Designing a minibinder against CheW

The target was the chemotaxis protein CheW from Xanthomonadales.

Target sequence: MAGVSPFDTLLDYEQRSLAHVAGLPEQIDAPGLWRGIAFRLGQRRLAASITEVTEILSFPVLTSVPGSKFWLMGVANVRGNLVSVIDVRGFIEGERSTHNEKSRVLVIRQHGSLVGLLVDEILGQRAFVDANLREGEMEADERYRRYIERFYETSGTGYGIFSMAALTRTPEFTQAAI

Starting binder sequence: MSPRERRLEELRREMERALREGDGEAAFEALIGMIELFNGSRDDPAIQEKIMEAYVESLRLYLKKFGQ

Folding the sequences together gives this model.
Amino acid sequence: MAGVSPFDTLLDYEQRSLAHVAGLPEQIDAPGLWRGIAFRLGQRRLAASITEVTEILSFPVLTSVPGSKFWLMGVANVRGNLVSVIDVRGFIEGERSTHNEKSRVLVIRQHGSLVGLLVDEILGQRAFVDANLREGEMEADERYRRYIERFYETSGTGYGIFSMAALTRTPEFTQAAI
Amino acid sequence: MSPRERRLEELRREMERALREGDGEAAFEALIGMIELFNGSRDDPAIQEKIMEAYVESLRLYLKKFGQ
């Protein structure tokens, strides 16, 4: 079907807003500008720094690792790199996630190699400035709190800033994400 | 036997020894070595396939013995 979904319309709006912010000379050079990739884990809208995300992929062909934790989806050859693929929501919440056609893999660098993070949906690029900061807000769920540094808001929509560095320093994650 | 095949066999033996001795650090280093060998072998898909097979088996055994 060639129609435009409501979600495509909303994403296009946010991408035009991001491009407008990114296209203005003073905003490109503006102090405090933060850019990231917005994504969803369950009901949570999060964003990771654009400098932490190497690329975004559809679900790759995986080789299973029998007997591994359920959140280690498998290992893939991504353009000649050996990449472990981790179900991030499953890792953080301790239960298997459901995957669908919206699921994507965020590729990040861990200790000089690559690891793939399966997320529930990619919401597009976002740009925030200090004025967008939600002062004093903290993630209530302890399992997520260690990974969410702060919150930004634009147009009534909030985003928790997800630290890939904190994730990759978690011992259980490092062991499986080699 | 090619240099890459020789290196892979060396890494397999290091993994086997580390598993037998309960040396988790040595086992982890062998896995890293396999990743590095894989990433350095992009010009030879056949050897990359062999490395992937060895890596998956080694990772399975590593996680079984030292996982969490």
């Amino acid at each position: 079907m060639a129609g435009v979904s409501p979600f495509d319309t909303l994403l296009d709006y946010e991408q035009r807003s991001l491009a407008h912010v990114a296209g203005l000379p003073e905003q490109i050079d503006a102090p405090g500008l933060w850019r990231g990739i917005a994504f969803r884990l369950g009901q949570r809208r999060l964003a990771a720094s654009i400098t932490e995300v190497t690329e975004i992929l559809s679900f790759p062909v995986l080789t299973s690792v029998p007997g591994s934790k359920f959140w280690l989806m498998g290992v893939a050859n991504v353009r000649g790199n050996l990449v472990s693929v981790i179900d991030v929501r499953g890792f953080i919440e301790g239960e298997r996630s459901t995957h669908n056609e919206k699921s994507r893999v965020l590729v990040i660098r861990q200790h000089g190699s690559l690891v793939g993070l399966l997320v529930d949906e990619i919401l597009g690029q976002r740009a925030f400035v200090d004025a967008n900061l939600r002062e004093g807000e903290m993630e209530a769920d302890e399992r997520y709190r260690r990974y969410i540094e702060r919150f930004y808001e634009t147009s009534g929509t909030g985003y928790g800033i997800f630290s890939m560095a904190a994730l990759t320093r978690t011992p259980e994650f490092t062991q499986a994400a080699i | 036997m090619s240099p890459r095949e020789r290196r892979l066999e060396e890494l397999r033996r290091e993994m086997e020894r580390a598993l037998r001795e309960g040396d988790g650090e040595a086992a982890f280093e062998a896995l890293i070595g396999m990743i590095e060998l894989f990433n350095g072998s992009r010009d030879d898909p056949a050897i990359q396939e062999k490395i992937m097979e060895a890596y998956v088996e080694s990772l399975r055994l590593y996680l079984k013995k030292f996982g969490q």

Every structure and binding effect described here was predicted by computation, not measured.

Round 1 made the binder swap I35->Q in helix 2, which was predicted to be tolerated. Isoleucine had packed against the target's L82 and I178. Glutamine kept the I178 contact and added a hydrogen bond to its backbone, but neither it nor the binder's M52 now packed on L82. A polar gain may have offset a hydrophobic loss. The starting design remained the current lead.

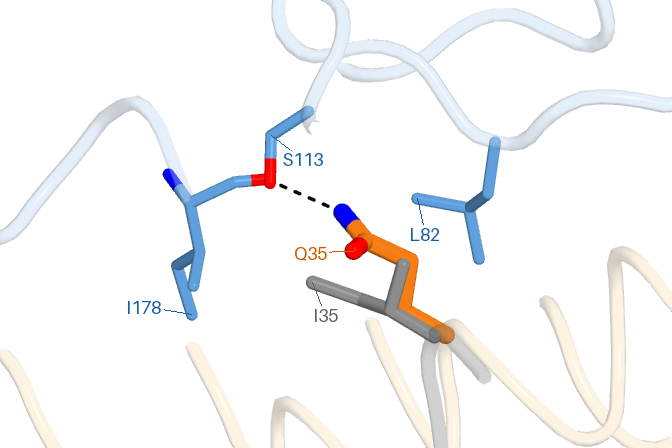
I35->Q near target L82 and I178, with the old side chain gray, the new one orange and target residues blue. In every panel, a dashed line is a polar contact in that particular model; only those that persist from model to model count as bonds in the text.

Round 2 tried L59->M in binder helix 3, and computed binding stayed about level. Leucine had rested on the target's V65, and the longer, flexible methionine reached I178 as well. That extra hydrophobic contact brought no clear benefit, and the swap was not kept.

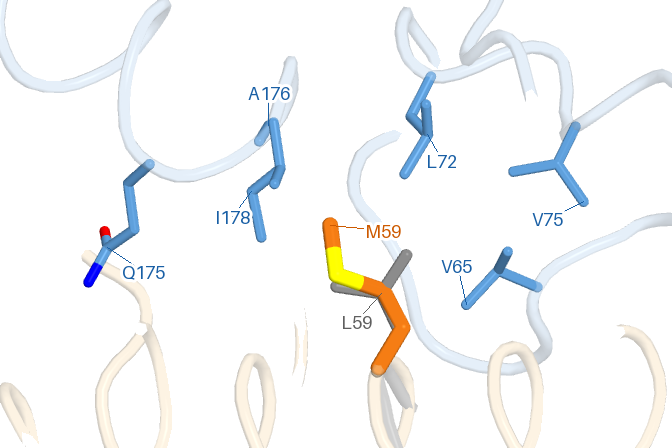
L59->M with target V65, I178 and their neighbors.

In round 3, Q48->W in binder helix 3 weakened the modelled interaction. Glutamine had hydrogen-bonded to the backbone of the target's G80. Tryptophan packed on N77 and G80 instead, and the binder's R42 also lost its bond to the G80 backbone. This target loop seems to suit polar partners better than added bulk. The swap was dropped.

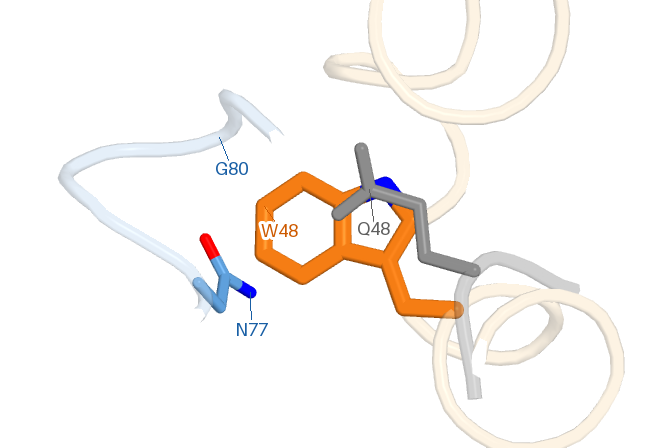
Q48->W beside target N77 and G80.

With L63->S in binder helix 3, round 4 saw the modelled interface improve. Leucine had packed on the target's Q175, whereas the small serine only grazed G67 and S68. Elsewhere, binder F28 gained contact with target T174, binder I32 met target I178, and binder Y55 hydrogen-bonded to the I178 backbone, although binder I35 and F66 lost contacts. The benefit probably came from this resettling around the target's tail rather than from serine's own contacts. This design became the current lead.

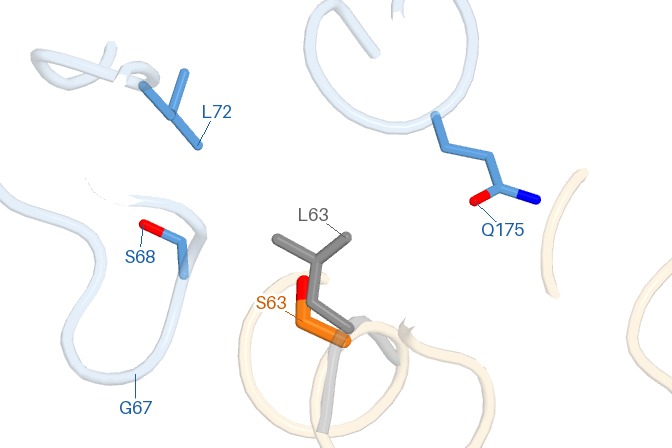
L63->S with target G67, S68, L72 and Q175.

Round 5 combined I32->L, M52->K and Y55->F, and the binder was far less likely to bind, by the model. No reliable pose emerged. In the current lead, I32 had touched the target's I178, while M52 and Y55 covered its V75 and L82. Lysine would bring charge to that hydrophobic patch, and phenylalanine lacks the hydroxyl that could bond to the I178 backbone. Either might matter, but the swaps were not separated, and all were discarded.

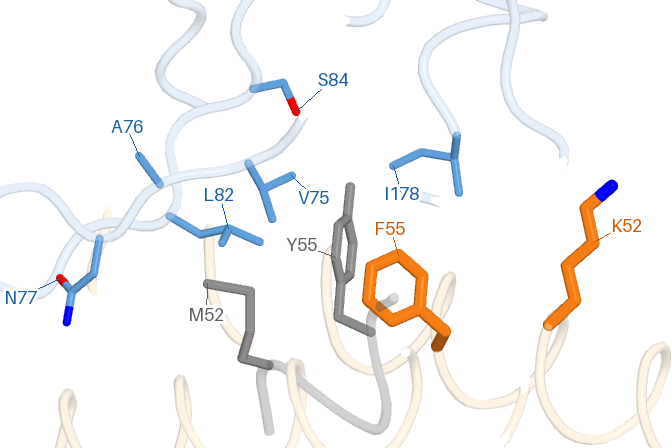
Y55->F and M52->K near target V75, L82 and I178.

The round 6 swap, L59->F, was predicted to be severely damaging. Leucine now lay against the target's V65 and I178, and phenylalanine extended that packing to L72 and A176. However, binder Y55 lost its hydrogen bond to the I178 backbone. The rigid ring may have crowded the target's tail, so more packing did not mean a better interface. Leucine stayed.

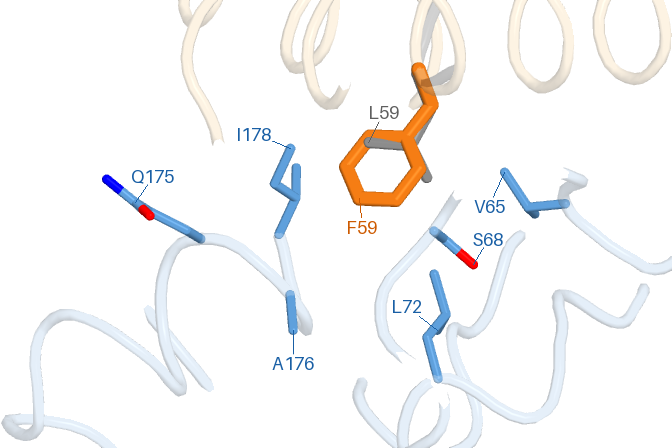
L59->F among target V65, L72, A176 and I178.

Round 7 tested L59->K, and computed binding went up. Lysine preserved leucine's packing on the target's V65 and I178 and added hydrogen bonds to the backbone of Q175, A176 and I178. Its hydrocarbon stem can serve as a hydrophobic side chain while its charged tip donates to backbone oxygens. That pairing plausibly explains why it succeeded where methionine and phenylalanine had not. The current lead now carried S63 and K59.

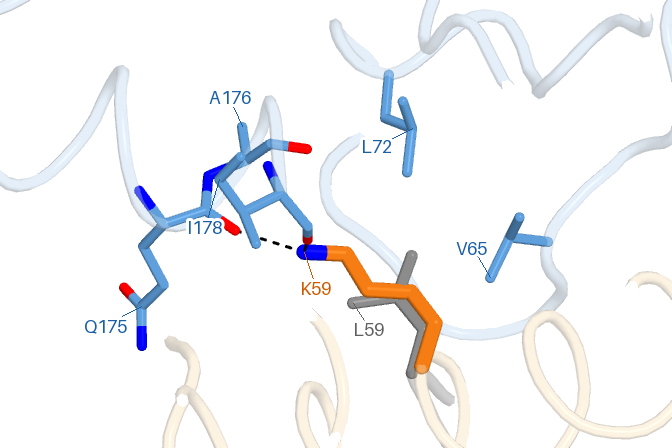
L59->K with target V65, Q175, A176 and I178.

Round 8 brought F28->I, K59->R and F66->Q together, and the modelled interface deteriorated sharply. The binder shifted on the target. Its residue 28 left T174 and I178 for the region from N77 to L82. Arginine at 59 packed on the target's L82 and kept only the I178 bond among lysine's backbone links, while glutamine at 66 made no stable contact, giving up a backbone bond to target Q175. No single swap can be blamed, and none was kept.

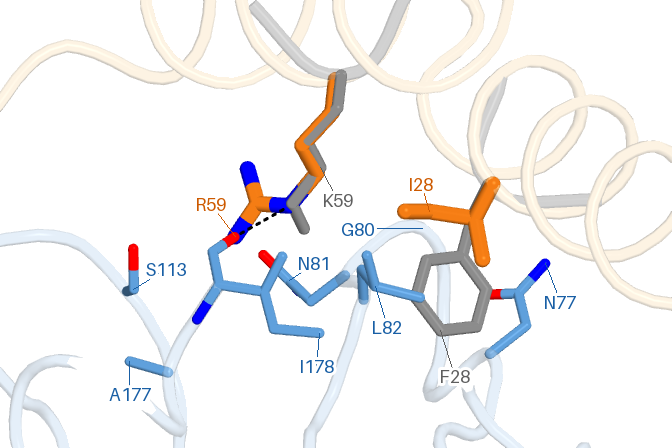
K59->R and F28->I with target N77, G80, N81, L82 and I178, the old binder overlaid on the new pose.

In round 9, N39->E in binder helix 2 sent computed binding steeply down. Like asparagine, glutamate packed on the target's N81 and hydrogen-bonded to the L82 backbone. Farther away, binder K59 lost its bond to target Q175, and binder Q68 its bond to target K69. The local contacts do not explain so large a fall, though added charge or length may have been a poor fit. Asparagine was retained.

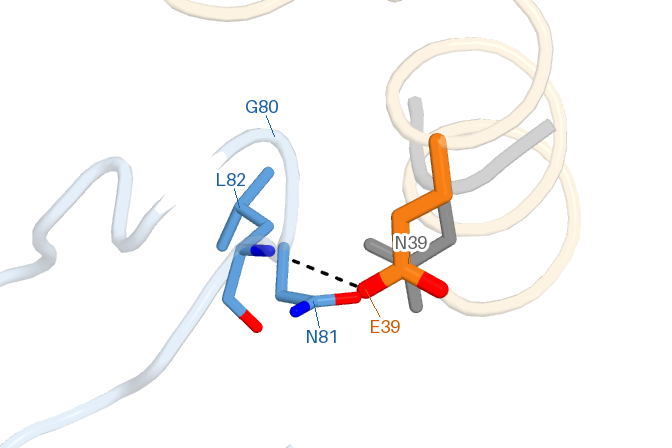
N39->E beside target G80, N81 and L82.

Round 10 introduced L31->F, F38->M and G67->Y, a set predicted to be highly damaging. The model could not place the binder with confidence. Previously, F38 had lain across the target's N77, G80, N81 and L82, while L31 only brushed target I178 and G67 brushed target Q175. Losing a well-seated ring or adding bulky ones could each have contributed. The current lead was unchanged.

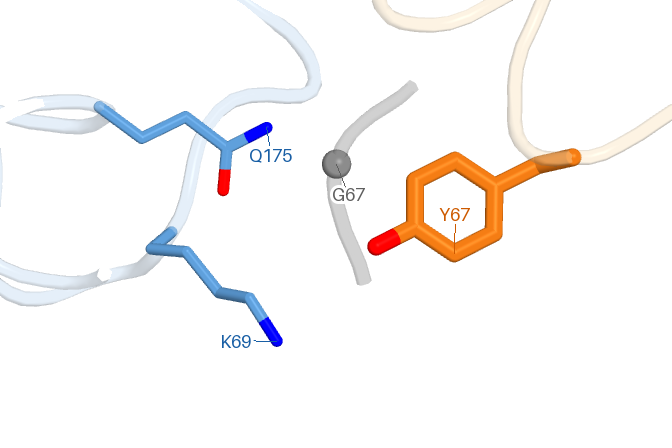
G67->Y near target K69 and Q175, with the variant overlaid on the earlier design's pose.

Round 11 made L31->I alone, and the modelled interaction became much weaker. Isoleucine packed on the target's I178, which leucine had hardly reached, and binder Y55 gained contacts with target V75 and S84. These gains do not account for the result. Isoleucine branches close to the backbone and might have sat poorly in helix 2. The swap was rejected.

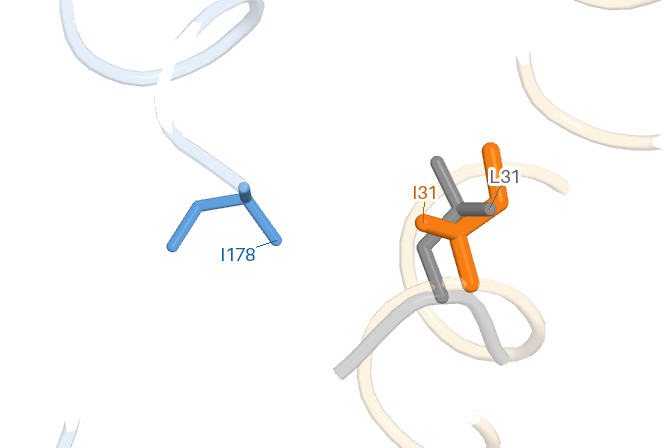
L31->I next to target I178.

After V56->F, K59->Y and Y62->H in round 12, the binder was much less likely to bind, by the model, and had no dependable pose. V56 had sat lightly against the target's T63 to V65 and V75, K59 had bonded to the target's tail, and Y62 had packed on target Q175. Replacing lysine with a ring recalls round 6, but the other helix 3 swaps could equally have been responsible. None went forward.

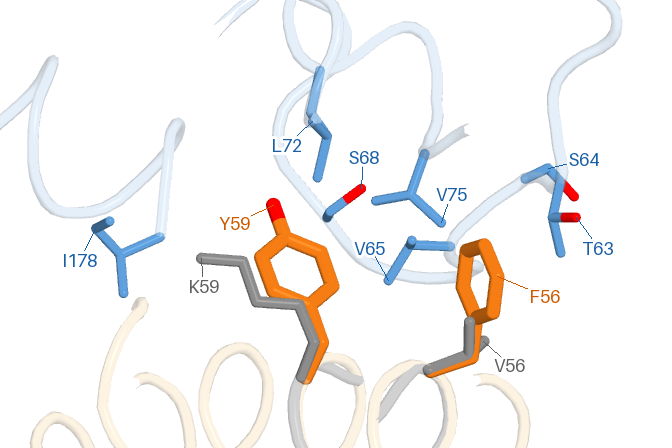
K59->Y and V56->F near target T63, V65, V75 and I178, with the variant overlaid on the earlier design's pose.

Round 13 trimmed binder helix 2 with I32->A, which left the modelled interaction about as strong as before. Both side chains made only glancing contact with the target's I178, suggesting that bulk here contributed little. Binder L31 and Y62 picked up packing on I178, while K59 lost its bond to target Q175. The current lead kept isoleucine.

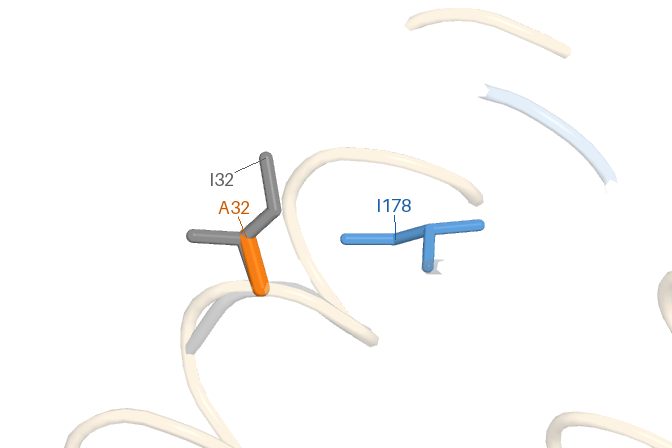
I32->A next to target I178.

Round 14 joined I35->T, S63->L and Q68->N, and the combination was predicted to be advantageous. Threonine only skimmed the target's L82, where isoleucine had packed on L82 and I178. The restored leucine at 63 returned to target Q175, replacing serine's contact with S68. Asparagine at the binder's end kept the backbone bond to target K69 and added packing on E172. Binder Y55 and K59 also gained packing on target V75, though K59 lost its Q175 bond and I178 packing. No swap can be credited alone, but serine at 63 was evidently not essential in this setting. All of them entered the current lead.

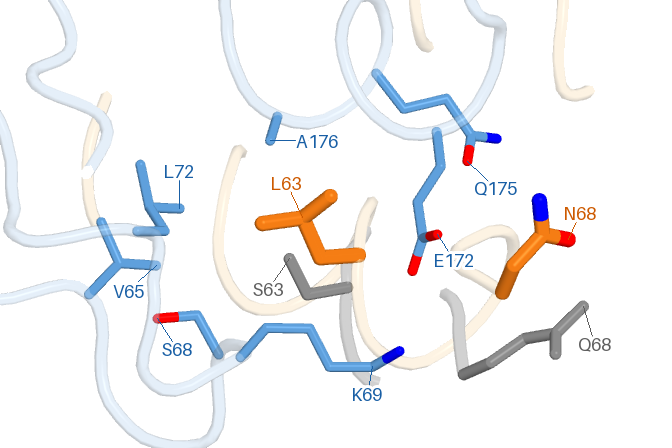
S63->L and Q68->N with target S68, K69, E172 and Q175.

F28->M, in round 15, made little difference to computed binding. Phenylalanine had packed on the target's T174 and I178, and methionine held only I178. A flexible hydrophobic side chain apparently sufficed at this helix 2 position, but with no gain the swap was set aside.

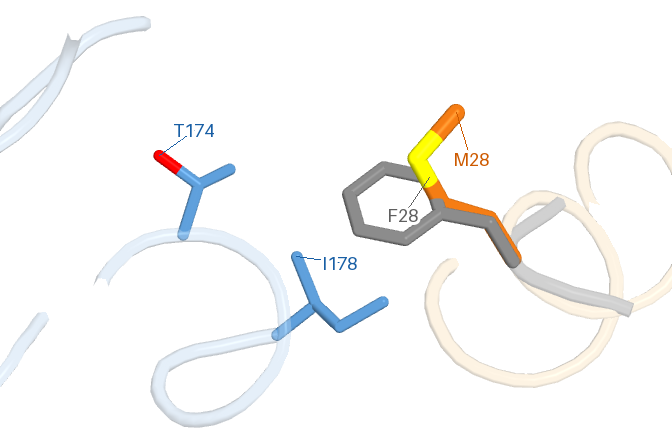
F28->M beside target T174 and I178.

Round 16 tried F38->W, and the modelled interface deteriorated badly. Tryptophan covered the same target residues as phenylalanine, N77, G80, N81 and L82, but binder Q48 lost its hydrogen bond to the G80 backbone. The larger ring may have disturbed the fit around this loop, echoing round 3. Phenylalanine stayed.

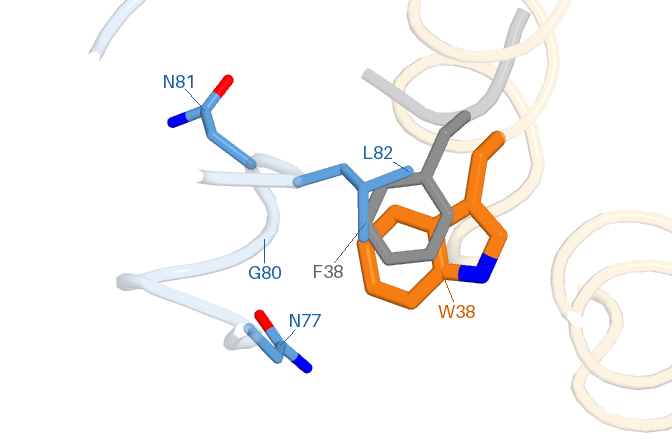
F38->W against target N77, G80, N81 and L82.

The best design was the one from round 14, predicted to be far more likely to bind than the start and modelled with a confident interface. With position 63 back at leucine, it differed from the start by I35->T, L59->K and Q68->N.

Final binder sequence: MSPRERRLEELRREMERALREGDGEAAFEALIGMTELFNGSRDDPAIQEKIMEAYVESKRLYLKKFGN

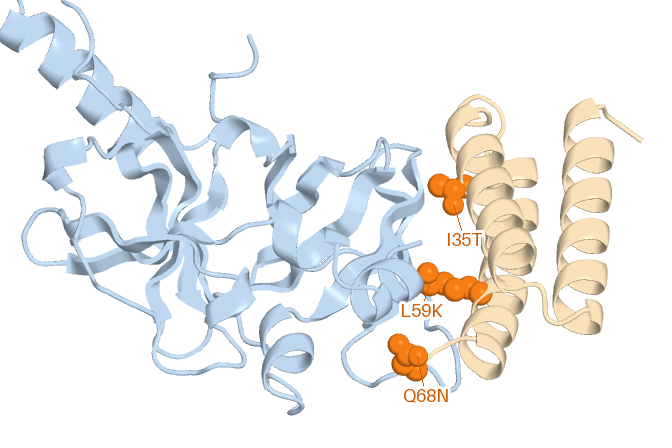
The final complex, with the target pale blue, the binder pale orange and side chains that differ from the start as orange spheres.

The predictions favor a binder that covers the target's hydrophobic V65, V75, L82 and I178 while hydrogen-bonding to nearby backbone. The clearest preference was lysine at binder position 59, whose stem finally lay on target V65 and V75 and whose tip bonded to S84 and the backbone of A176 and I178. Beside it, binder Y55 supplied both a ring and a hydrogen bond, and M52 and V56 added hydrophobic cover, although these were never varied alone. At the target's N77 to L82 stretch, the predictions favor phenylalanine at binder 38, asparagine at 39 and glutamine at 48, with R42 also bonding to the loop.

Binder positions 28, 32 and 35 allowed some variation, and the preference at 63 appeared to depend on the other residues present. The model argues against tryptophan at 38 or 48, phenylalanine at 59, glutamate at 39 and isoleucine at 31. Above all, it disfavored added bulk that came at the cost of hydrogen bonds to the backbone of the target's G80 or I178.